Biochemist: The target is the DUF222 domain-containing protein from a Chloroflexota bacterium, possibly one domain of it: MGPQRHHGGPVRDQADQADQAELQHRQLGEVLNAIRGADSRRLLREVAELSMKDTALVLDAALAARYGKRTGTAFAGIVAGPNKVMRRVARRDLITWDAVARGYRMDPSDAEIVLQRWPAA
The starting binder is a nanobody, numbered sequentially like the target: QVQLQESGGGLVQPGGSLRLSCAASGRTFGSSQMSWFRQAPGKEREFVATAVGESGMTFYADSVQGRFTVSRDNAKNTVYLQMNSLKPEDTAVYYCAIRPLGSRGNDYPYWGQGTQVTVSS

In silico complex, binder last:
Amino acid sequence: MGPQRHHGGPVRDQADQADQAELQHRQLGEVLNAIRGADSRRLLREVAELSMKDTALVLDAALAARYGKRTGTAFAGIVAGPNKVMRRVARRDLITWDAVARGYRMDPSDAEIVLQRWPAA
Amino acid sequence: QVQLQESGGGLVQPGGSLRLSCAASGRTFGSSQMSWFRQAPGKEREFVATAVGESGMTFYADSVQGRFTVSRDNAKNTVYLQMNSLKPEDTAVYYCAIRPLGSRGNDYPYWGQGTQVTVSS
Repeated sequence: MGPQRHHGGPVRDQADQADQAELQHRQLGEVLNAIRGADSRRLLREVAELSMKDTALVLDAALAARYGKRTGTAFAGIVAGPNKVMRRVARRDLITWDAVARGYRMDPSDAEIVLQRWPAA
Repeated sequence: QVQLQESGGGLVQPGGSLRLSCAASGRTFGSSQMSWFRQAPGKEREFVATAVGESGMTFYADSVQGRFTVSRDNAKNTVYLQMNSLKPEDTAVYYCAIRPLGSRGNDYPYWGQGTQVTVSS
């Protein structure tokens, strides 16, 4: 056992967090650069914004109308592409389904990065 | 071992103002989301406002947008909620909550005990 000053505590946790944050930013940058469709970008930014408000983007008729879609099922393709890229880059989903809310959510730390890279127009 | 202490609640007439504070102790939160929630009797807890980490982004529930302002003082580990133009429907117990950003999950692991806000003639 080494001296206590070399082991554990906030300094090691901060270094690990900085490394993971840098990796997360790099991975999200790669994912977001690969997402080209206007509907996908708009949807992702809306999900990110609502996720910061502890709210899911509910799949309902009002949402479909805002995107010029007839039904909520049209969104599966818009979500599936980004998640496929995210799985390839980071081995996890960017967007998840909330069955209780019947809507889409994003992890808040991912959402912060999305909003930083795609600020409101 | 994080402790959150809300203060500043009280009784106020419609149209009045209150300022809530929430001081966090036990550890410093660098990259964190500090949020206000509220719960009226017989209703589910609902999101009110959030101040996000070092980015300085803020987000509000639609019902309070334009009337409430969230801010944080990172040196004091404190988040504030300035509530203006108060309405009877703002009557609730207001809770402060913190989640670290950089670990995955939508849940807030740290909650305060709440402070009562009552808006009545």
All structures and binding outcomes here are computed from predicted interfaces, and none has been measured. The first step changes two CDR3 residues at once, R104S/N106G. In the template, Arg104 lies against the target's Arg92 and Asp107, with its positive charge close to that of Arg92. Asn106 only grazes the loop around Asp107. Does the double swap damage binding?

Structural biologist: It does, and the predicted loss is large, so the template stays as it is. The model no longer places the binder reliably, which leaves no new contacts to read. One likely factor is losing arginine's long, positive side chain beside Asp107, but the two swaps came together and neither can be blamed alone.

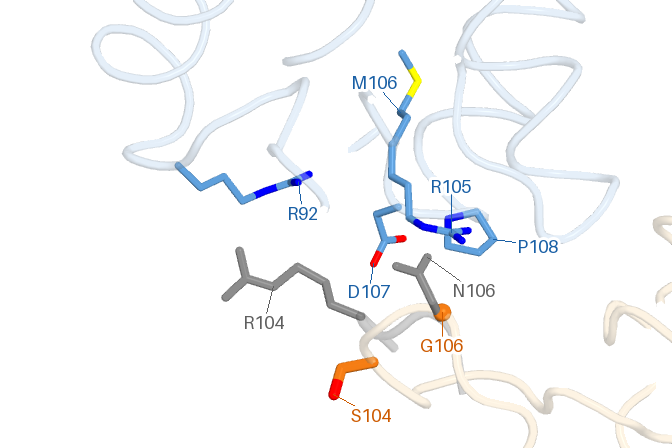
Close-up of R104S/N106G laid onto the earlier design's pose, with the old side chains gray, the new ones orange, and target residues Arg92, Arg105, Met106, Asp107 and Pro108 blue. Only one of the repeated predictions is pictured each time, with dashes for its possible hydrogen bonds; the discussion ignores those that don't recur across predictions.

Biochemist: Next is G102H, also in CDR3. Gly102 has only marginal contact with the target's Gln20 and Ser109. What does the swap do to binding?

Structural biologist: It impairs it severely, by prediction, and the template is kept. Again there is no dependable pose. Glycine has no side chain, so histidine's ring probably needs room that this spot lacks.

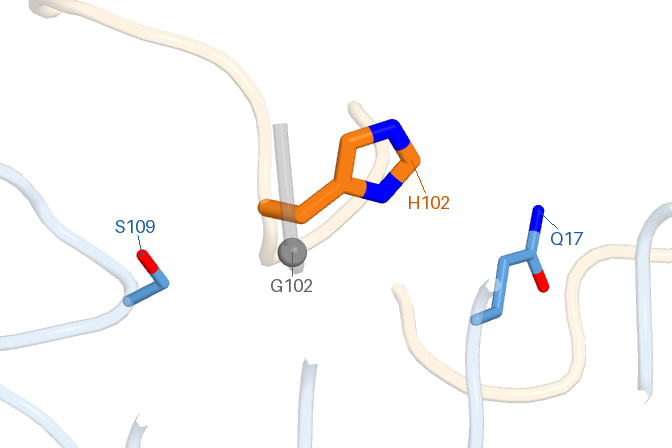
Close-up of G102H laid onto the earlier design's pose, with target residues Gln17 and Ser109.

Biochemist: Now E54G in CDR2. Glu54 makes no lasting contact with the target. Which is the stronger binder, the variant or the template?

Structural biologist: The variant, by prediction, so E54G is carried forward. Gly54 touches nothing steadily either, but the neighbourhood rearranges. The binder's Gln33 now rests on Pro108 and hydrogen-bonds to its backbone and to Glu112, giving up its bond to the backbone of Met52. Removing a negative charge from the CDR2 stretch that faces Glu112 may help.

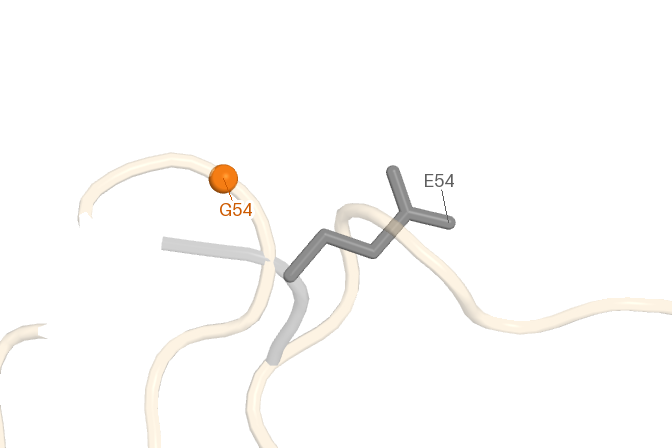
Close-up of E54G, where no target residue is close enough to be drawn.

Biochemist: V52A comes next, in CDR2. In the new template, Val52 sits against Glu112. Does trimming it damage binding?

Structural biologist: No, binding is predicted to improve, and V52A joins the template. Ala52 still sits against Glu112, while the binder shifts on the target. The backbones of Gly54 and Ser55 now hydrogen-bond to Glu112, and that of Thr28 to Gln17. Bonds from Arg27 to Gln17, from Gln33 to the Pro108 backbone and from the Ser103 backbone to Ser109 are lost. The smaller side chain plausibly lets CDR2 settle closer to Glu112.

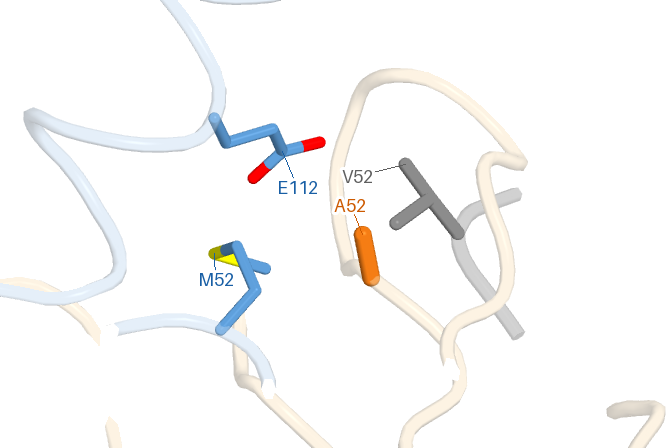
Close-up of V52A, with target residues Met52 and Glu112.

Biochemist: Back to CDR3 with N106F. Asn106 now lies against the target's Arg105. What does a phenylalanine do there?

Structural biologist: It leaves predicted binding about unchanged, so the template stands. Phe106 covers Met106 and Asp107 as well as Arg105. The extra contact brings no visible benefit, perhaps because much of what the ring meets is charged.

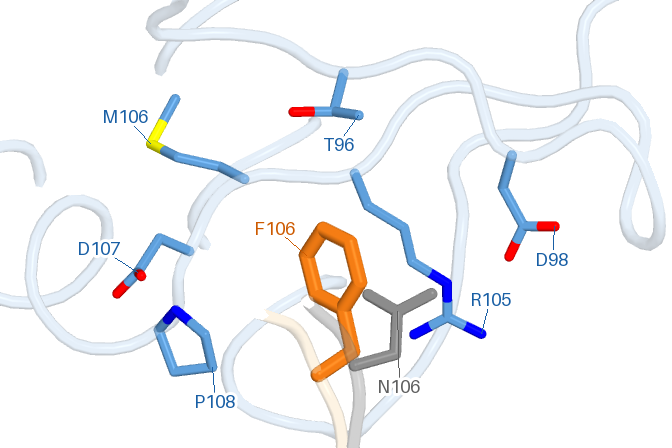
Close-up of N106F, with target residues Thr96, Asp98, Arg105, Met106, Asp107 and Pro108.

Biochemist: Then T28N in CDR1. Thr28 leans on Gln14, and its backbone hydrogen-bonds to Gln17. How does the variant rank against the template?

Structural biologist: The two look equivalent in the predictions, and the template is kept. Asn28 holds the old contacts, adds Pro10 and gains a side-chain hydrogen bond to Gln17, which Ser31 now touches too. Meanwhile Gln33 loses its hydrogen bond to Glu112, which may cancel the gain.

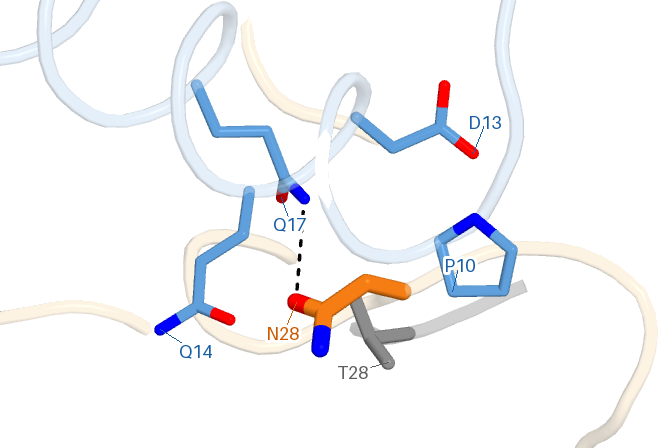
Close-up of T28N, with target residues Pro10, Asp13, Gln14 and Gln17.

Biochemist: F59L is next, in CDR2. Phe59 lies against Met52 and Leu115 of the target. Does leucine damage binding?

Structural biologist: Yes, heavily, by prediction, and the template is unchanged. Leu59 meets Glu49, Met52 and Lys53 but no longer Leu115. Gln33 turns back to the Met52 backbone, losing Pro108 and Glu112, and the Thr28 backbone bond to Gln17 goes too. Leucine is smaller and lacks the flat ring, so it probably fills this greasy patch less well.

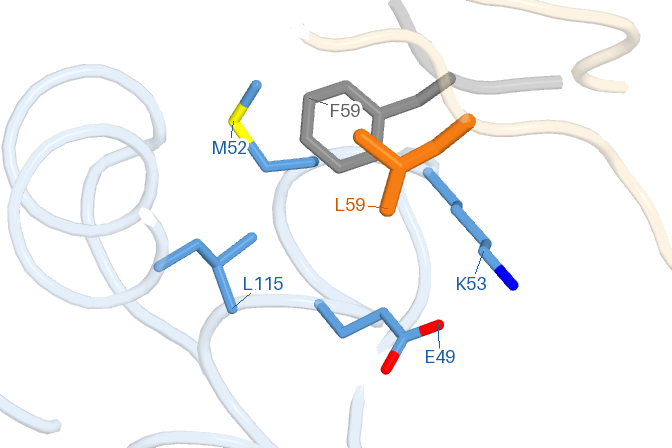
Close-up of F59L, with target residues Glu49, Met52, Lys53 and Leu115.

Biochemist: T28A returns to CDR1, where Thr28 still touches Gln14 and bonds to Gln17 through its backbone. What does the swap do?

Structural biologist: Very little: predicted binding is about the same, and the template stays. Ala28 keeps both contacts. Since the hydrogen bond comes from the backbone, the lost hydroxyl is probably not needed.

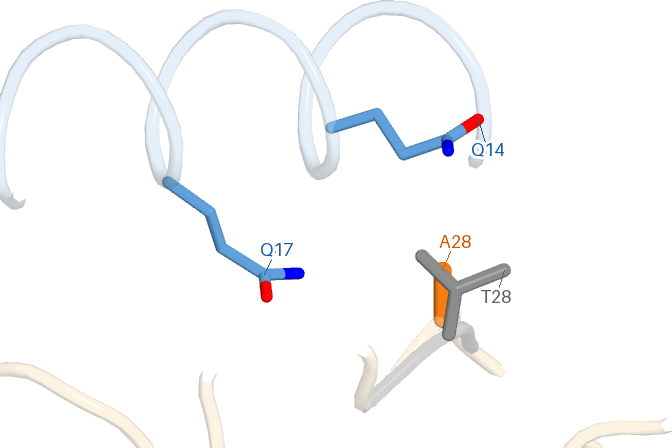
Close-up of T28A, with target residues Gln14 and Gln17.

Biochemist: Now S55A in CDR2. Ser55 hydrogen-bonds to Glu112 through both backbone and side chain, and touches Gln116. Which binds more strongly, variant or template?

Structural biologist: Neither, as far as the predictions can tell, so the template is retained. Ala55 only brushes Gln116, and the pose shifts. Thr28, Leu101 and Asn106 lose contacts, while Arg27 bonds to Gln17, Gln33 to the Pro108 backbone and the Ser103 backbone to Ser109. Those new bonds may make up for the lost ones.

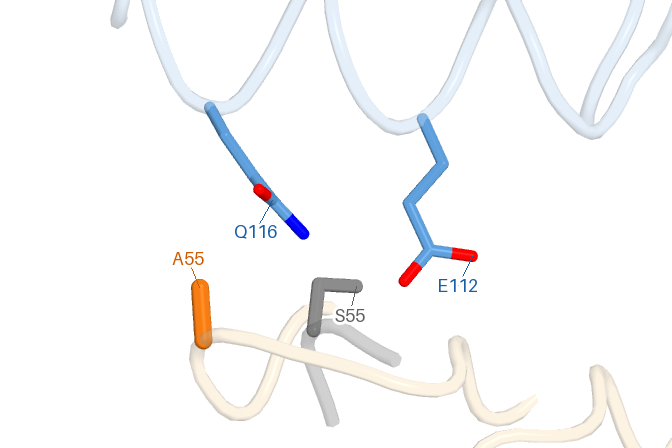
Close-up of S55A, with target residues Glu112 and Gln116.

Biochemist: The same serine, with the same contacts, becomes proline in S55P. Does that damage binding?

Structural biologist: It doesn't; predicted binding holds about steady, and the template is not replaced. Pro55 has no lasting contact, and the binder shifts again. Arg27 reaches Gln14 and Gln17, and Gln33 bonds to the Pro108 backbone, while Thr28, Phe37 and Leu101 each lose a contact. As with alanine, contacts elsewhere seem to compensate.

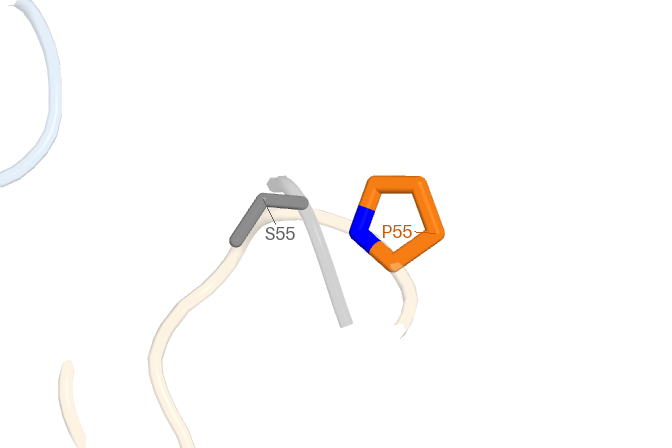
Close-up of S55P with the old binder laid onto the new pose, where no target residue is close enough to be drawn.

Biochemist: L101A trims a CDR3 side chain that lies on the target's Gln20 and Ala21. What happens to binding?

Structural biologist: It is predicted to stay about level, and the template remains. Ala101 makes only slight contact with Gln17 and Ala21. Arg27 picks up Gln14 and Gln17, and Gln33 the Pro108 backbone, while the Thr28 backbone bond and the Asn106 contact with Arg105 disappear. The leucine's bulk seems dispensable in this setting.

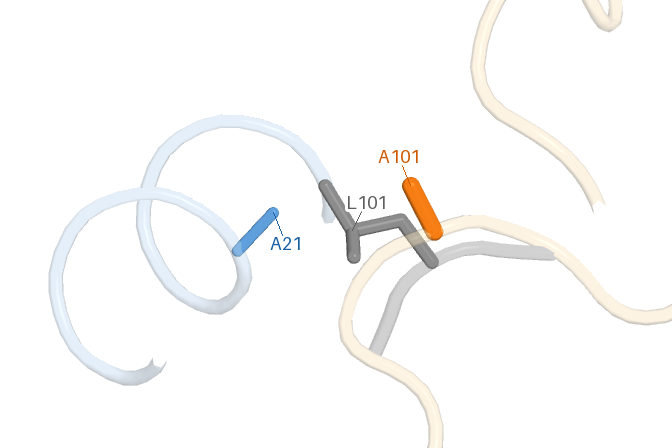
Close-up of L101A with the old binder laid onto the new pose, with target residue Ala21.

Biochemist: A52D puts an acid where Ala52 sits against Glu112. How does it rank against the template?

Structural biologist: The template is predicted to bind far more strongly, and it stays. The model finds no reliable pose for the variant. Aspartate and Glu112 are both negative, so repulsion is the likely reason.

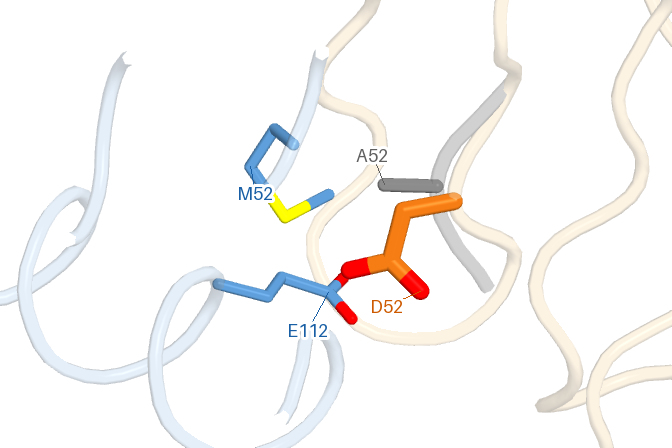
Close-up of A52D laid onto the earlier design's pose, with target residues Met52 and Glu112.

Biochemist: Two CDR3 swaps arrive together in R99K/S103Y. Arg99 lies against Pro108, and Ser103 just reaches Asp107. Does the pair damage binding?

Structural biologist: No, predicted binding improves, and both swaps enter the template. Yet Lys99 still lies against Pro108, and Tyr103 still just reaches Asp107. These contacts don't explain the gain, and nothing here shows which swap earns it.

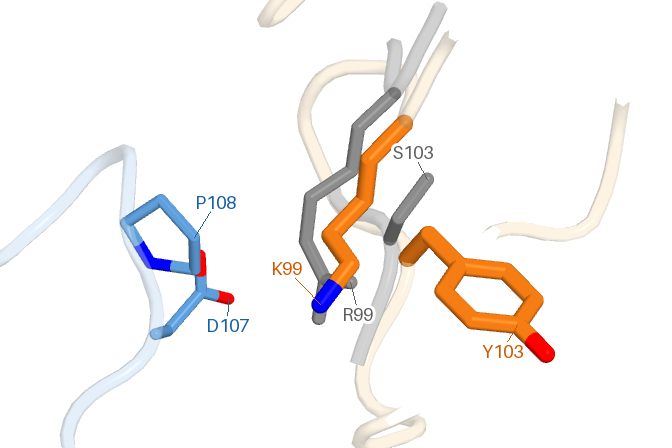
Close-up of R99K/S103Y, with target residues Asp107 and Pro108.

Biochemist: R27K is a CDR1 swap. Arg27 is at the fringe, near Asp13 and Gln17. What does lysine do to binding?

Structural biologist: It leaves it about unchanged in the predictions, so the template holds. Lys27 stays loosely near Asp13 but no longer near Gln17. The positive charge is kept and the contact was slight to begin with, which fits the small effect.

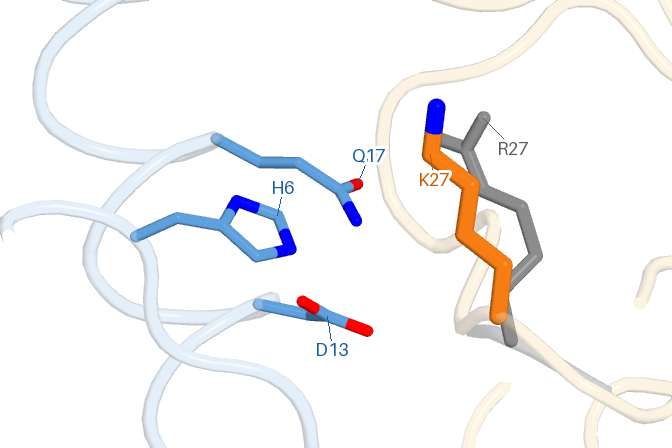
Close-up of R27K, with target residues His6, Asp13 and Gln17.

Biochemist: F29Y/S31Q changes two more CDR1 residues, and both Phe29 and Ser31 just skim Gln17. Which is stronger, variant or template?

Structural biologist: They come out about equal by prediction, and the template is kept. Tyr29 changes nothing visible. Gln31 now lies on Gln17 and Ala21, with a backbone hydrogen bond to Gln17, but Thr28 loses its side-chain bond to that same residue. One contact may simply replace the other.

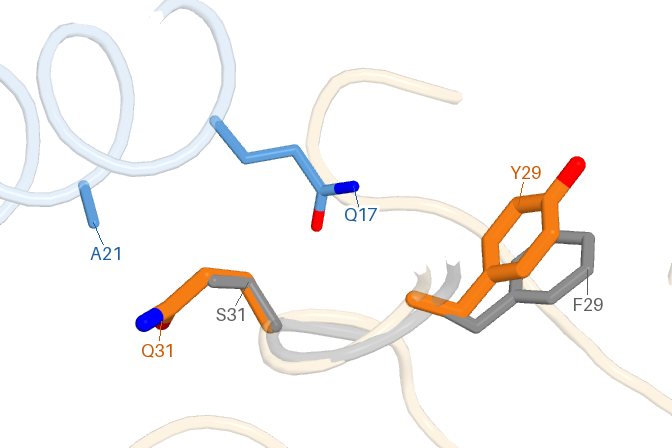
Close-up of F29Y/S31Q, with target residues Gln17 and Ala21.

Biochemist: Q33Y/M57H spans CDR1 and CDR2. Gln33 rests on Pro108 and hydrogen-bonds to Glu112, while Met57 covers Leu115. Does this pair damage binding?

Structural biologist: Yes, badly, according to the predictions, and the template survives. Tyr33 keeps its partners and adds Met52 and Ser109. His57 bonds to Glu112 and touches Gln116, but leaves Leu115, and Asp62 forms a salt bridge with Lys53. Contacts from Thr28, Thr50 and Ala52 are lost. Swapping greasy methionine for polar histidine may contribute, though the pair can't be separated.

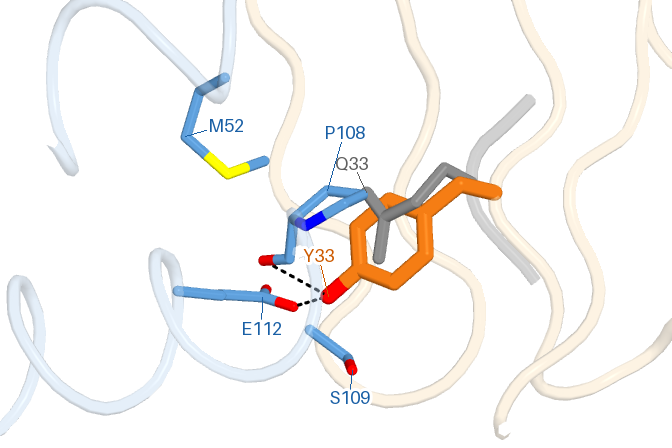
Close-up of Q33Y, with target residues Met52, Pro108, Ser109 and Glu112.

Biochemist: L101E places an acid at the CDR3 position where Leu101 covers Gln20 and Ala21. What does it do?

Structural biologist: It impairs predicted binding strongly, and the template stays. Glu101 touches Gln17 instead, and Thr28 trades its bonds to Gln17 for one to Gln14. A charged side chain probably pays a price for leaving water here without a positive partner.

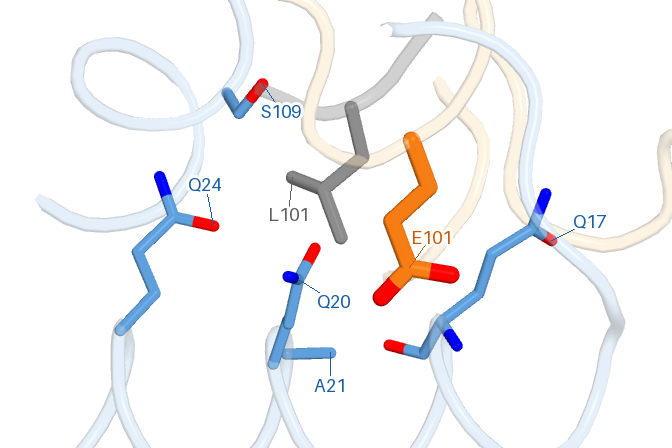
Close-up of L101E, with target residues Gln17, Gln20, Ala21, Gln24 and Ser109.

Biochemist: F59L is tried again, now on the updated template, where Phe59 still lies against Met52 and Leu115. How do the two rank?

Structural biologist: The template is again predicted to be stronger, this time by a plain margin, and it is kept. Leu59 touches Met52 and Lys53 and misses Leu115. Gln33 swaps Glu112 for the Met52 backbone, and Phe47 and Thr50 each lose a contact. The smaller, ringless side chain again seems a poorer fit.

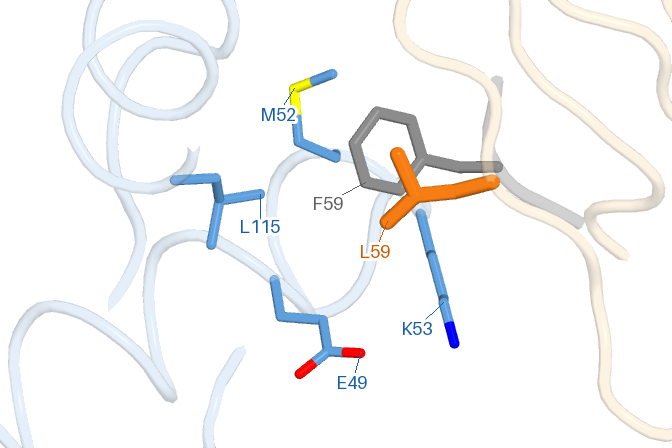
Close-up of F59L on the later template, with target residues Glu49, Met52, Lys53 and Leu115.

Biochemist: So where does the design end up?

Structural biologist: The best design carries V52A, E54G, R99K and S103Y, and is predicted to bind far more strongly than the starting nanobody: QVQLQESGGGLVQPGGSLRLSCAASGRTFGSSQMSWFRQAPGKEREFVATAAGGSGMTFYADSVQGRFTVSRDNAKNTVYLQMNSLKPEDTAVYYCAIKPLGYRGNDYPYWGQGTQVTVSS

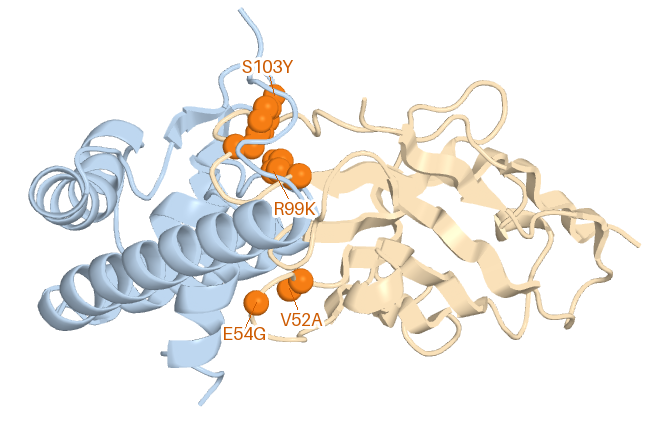
The whole final complex, with the target pale blue, the binder pale orange, and the side chains that differ from the start shown as orange spheres.

Biochemist: What does this target want from a binder?

Structural biologist: The predictions favor a large aromatic at 59, against Met52 and Leu115; leucine loses both times. Near Glu112, they favor a small, uncharged residue at 52, where alanine beats valine and aspartate fails, and glycine rather than glutamate at 54. Position 55 is forgiving, despite serine's bonds to Glu112.

In CDR3, keep 101 uncharged: leucine and alanine do equally well, glutamate does not. Keep glycine at 102, since histidine fails. Lys99 and Tyr103 are favored as a pair, with the credit unassigned. Arg104 forms a salt bridge with Asp107 in the final model, so keeping it is sensible, though its loss was tested only alongside N106G. Phenylalanine at 106 is tolerated.

Gln33 and Met57 are best left alone, because changing both is costly and the culprit is unknown. The CDR1 edge at 27 and 28 tolerates change, as do 29 and 31 together. Above all, avoid new acids at 52 and 101, and don't trade away the ring at 59.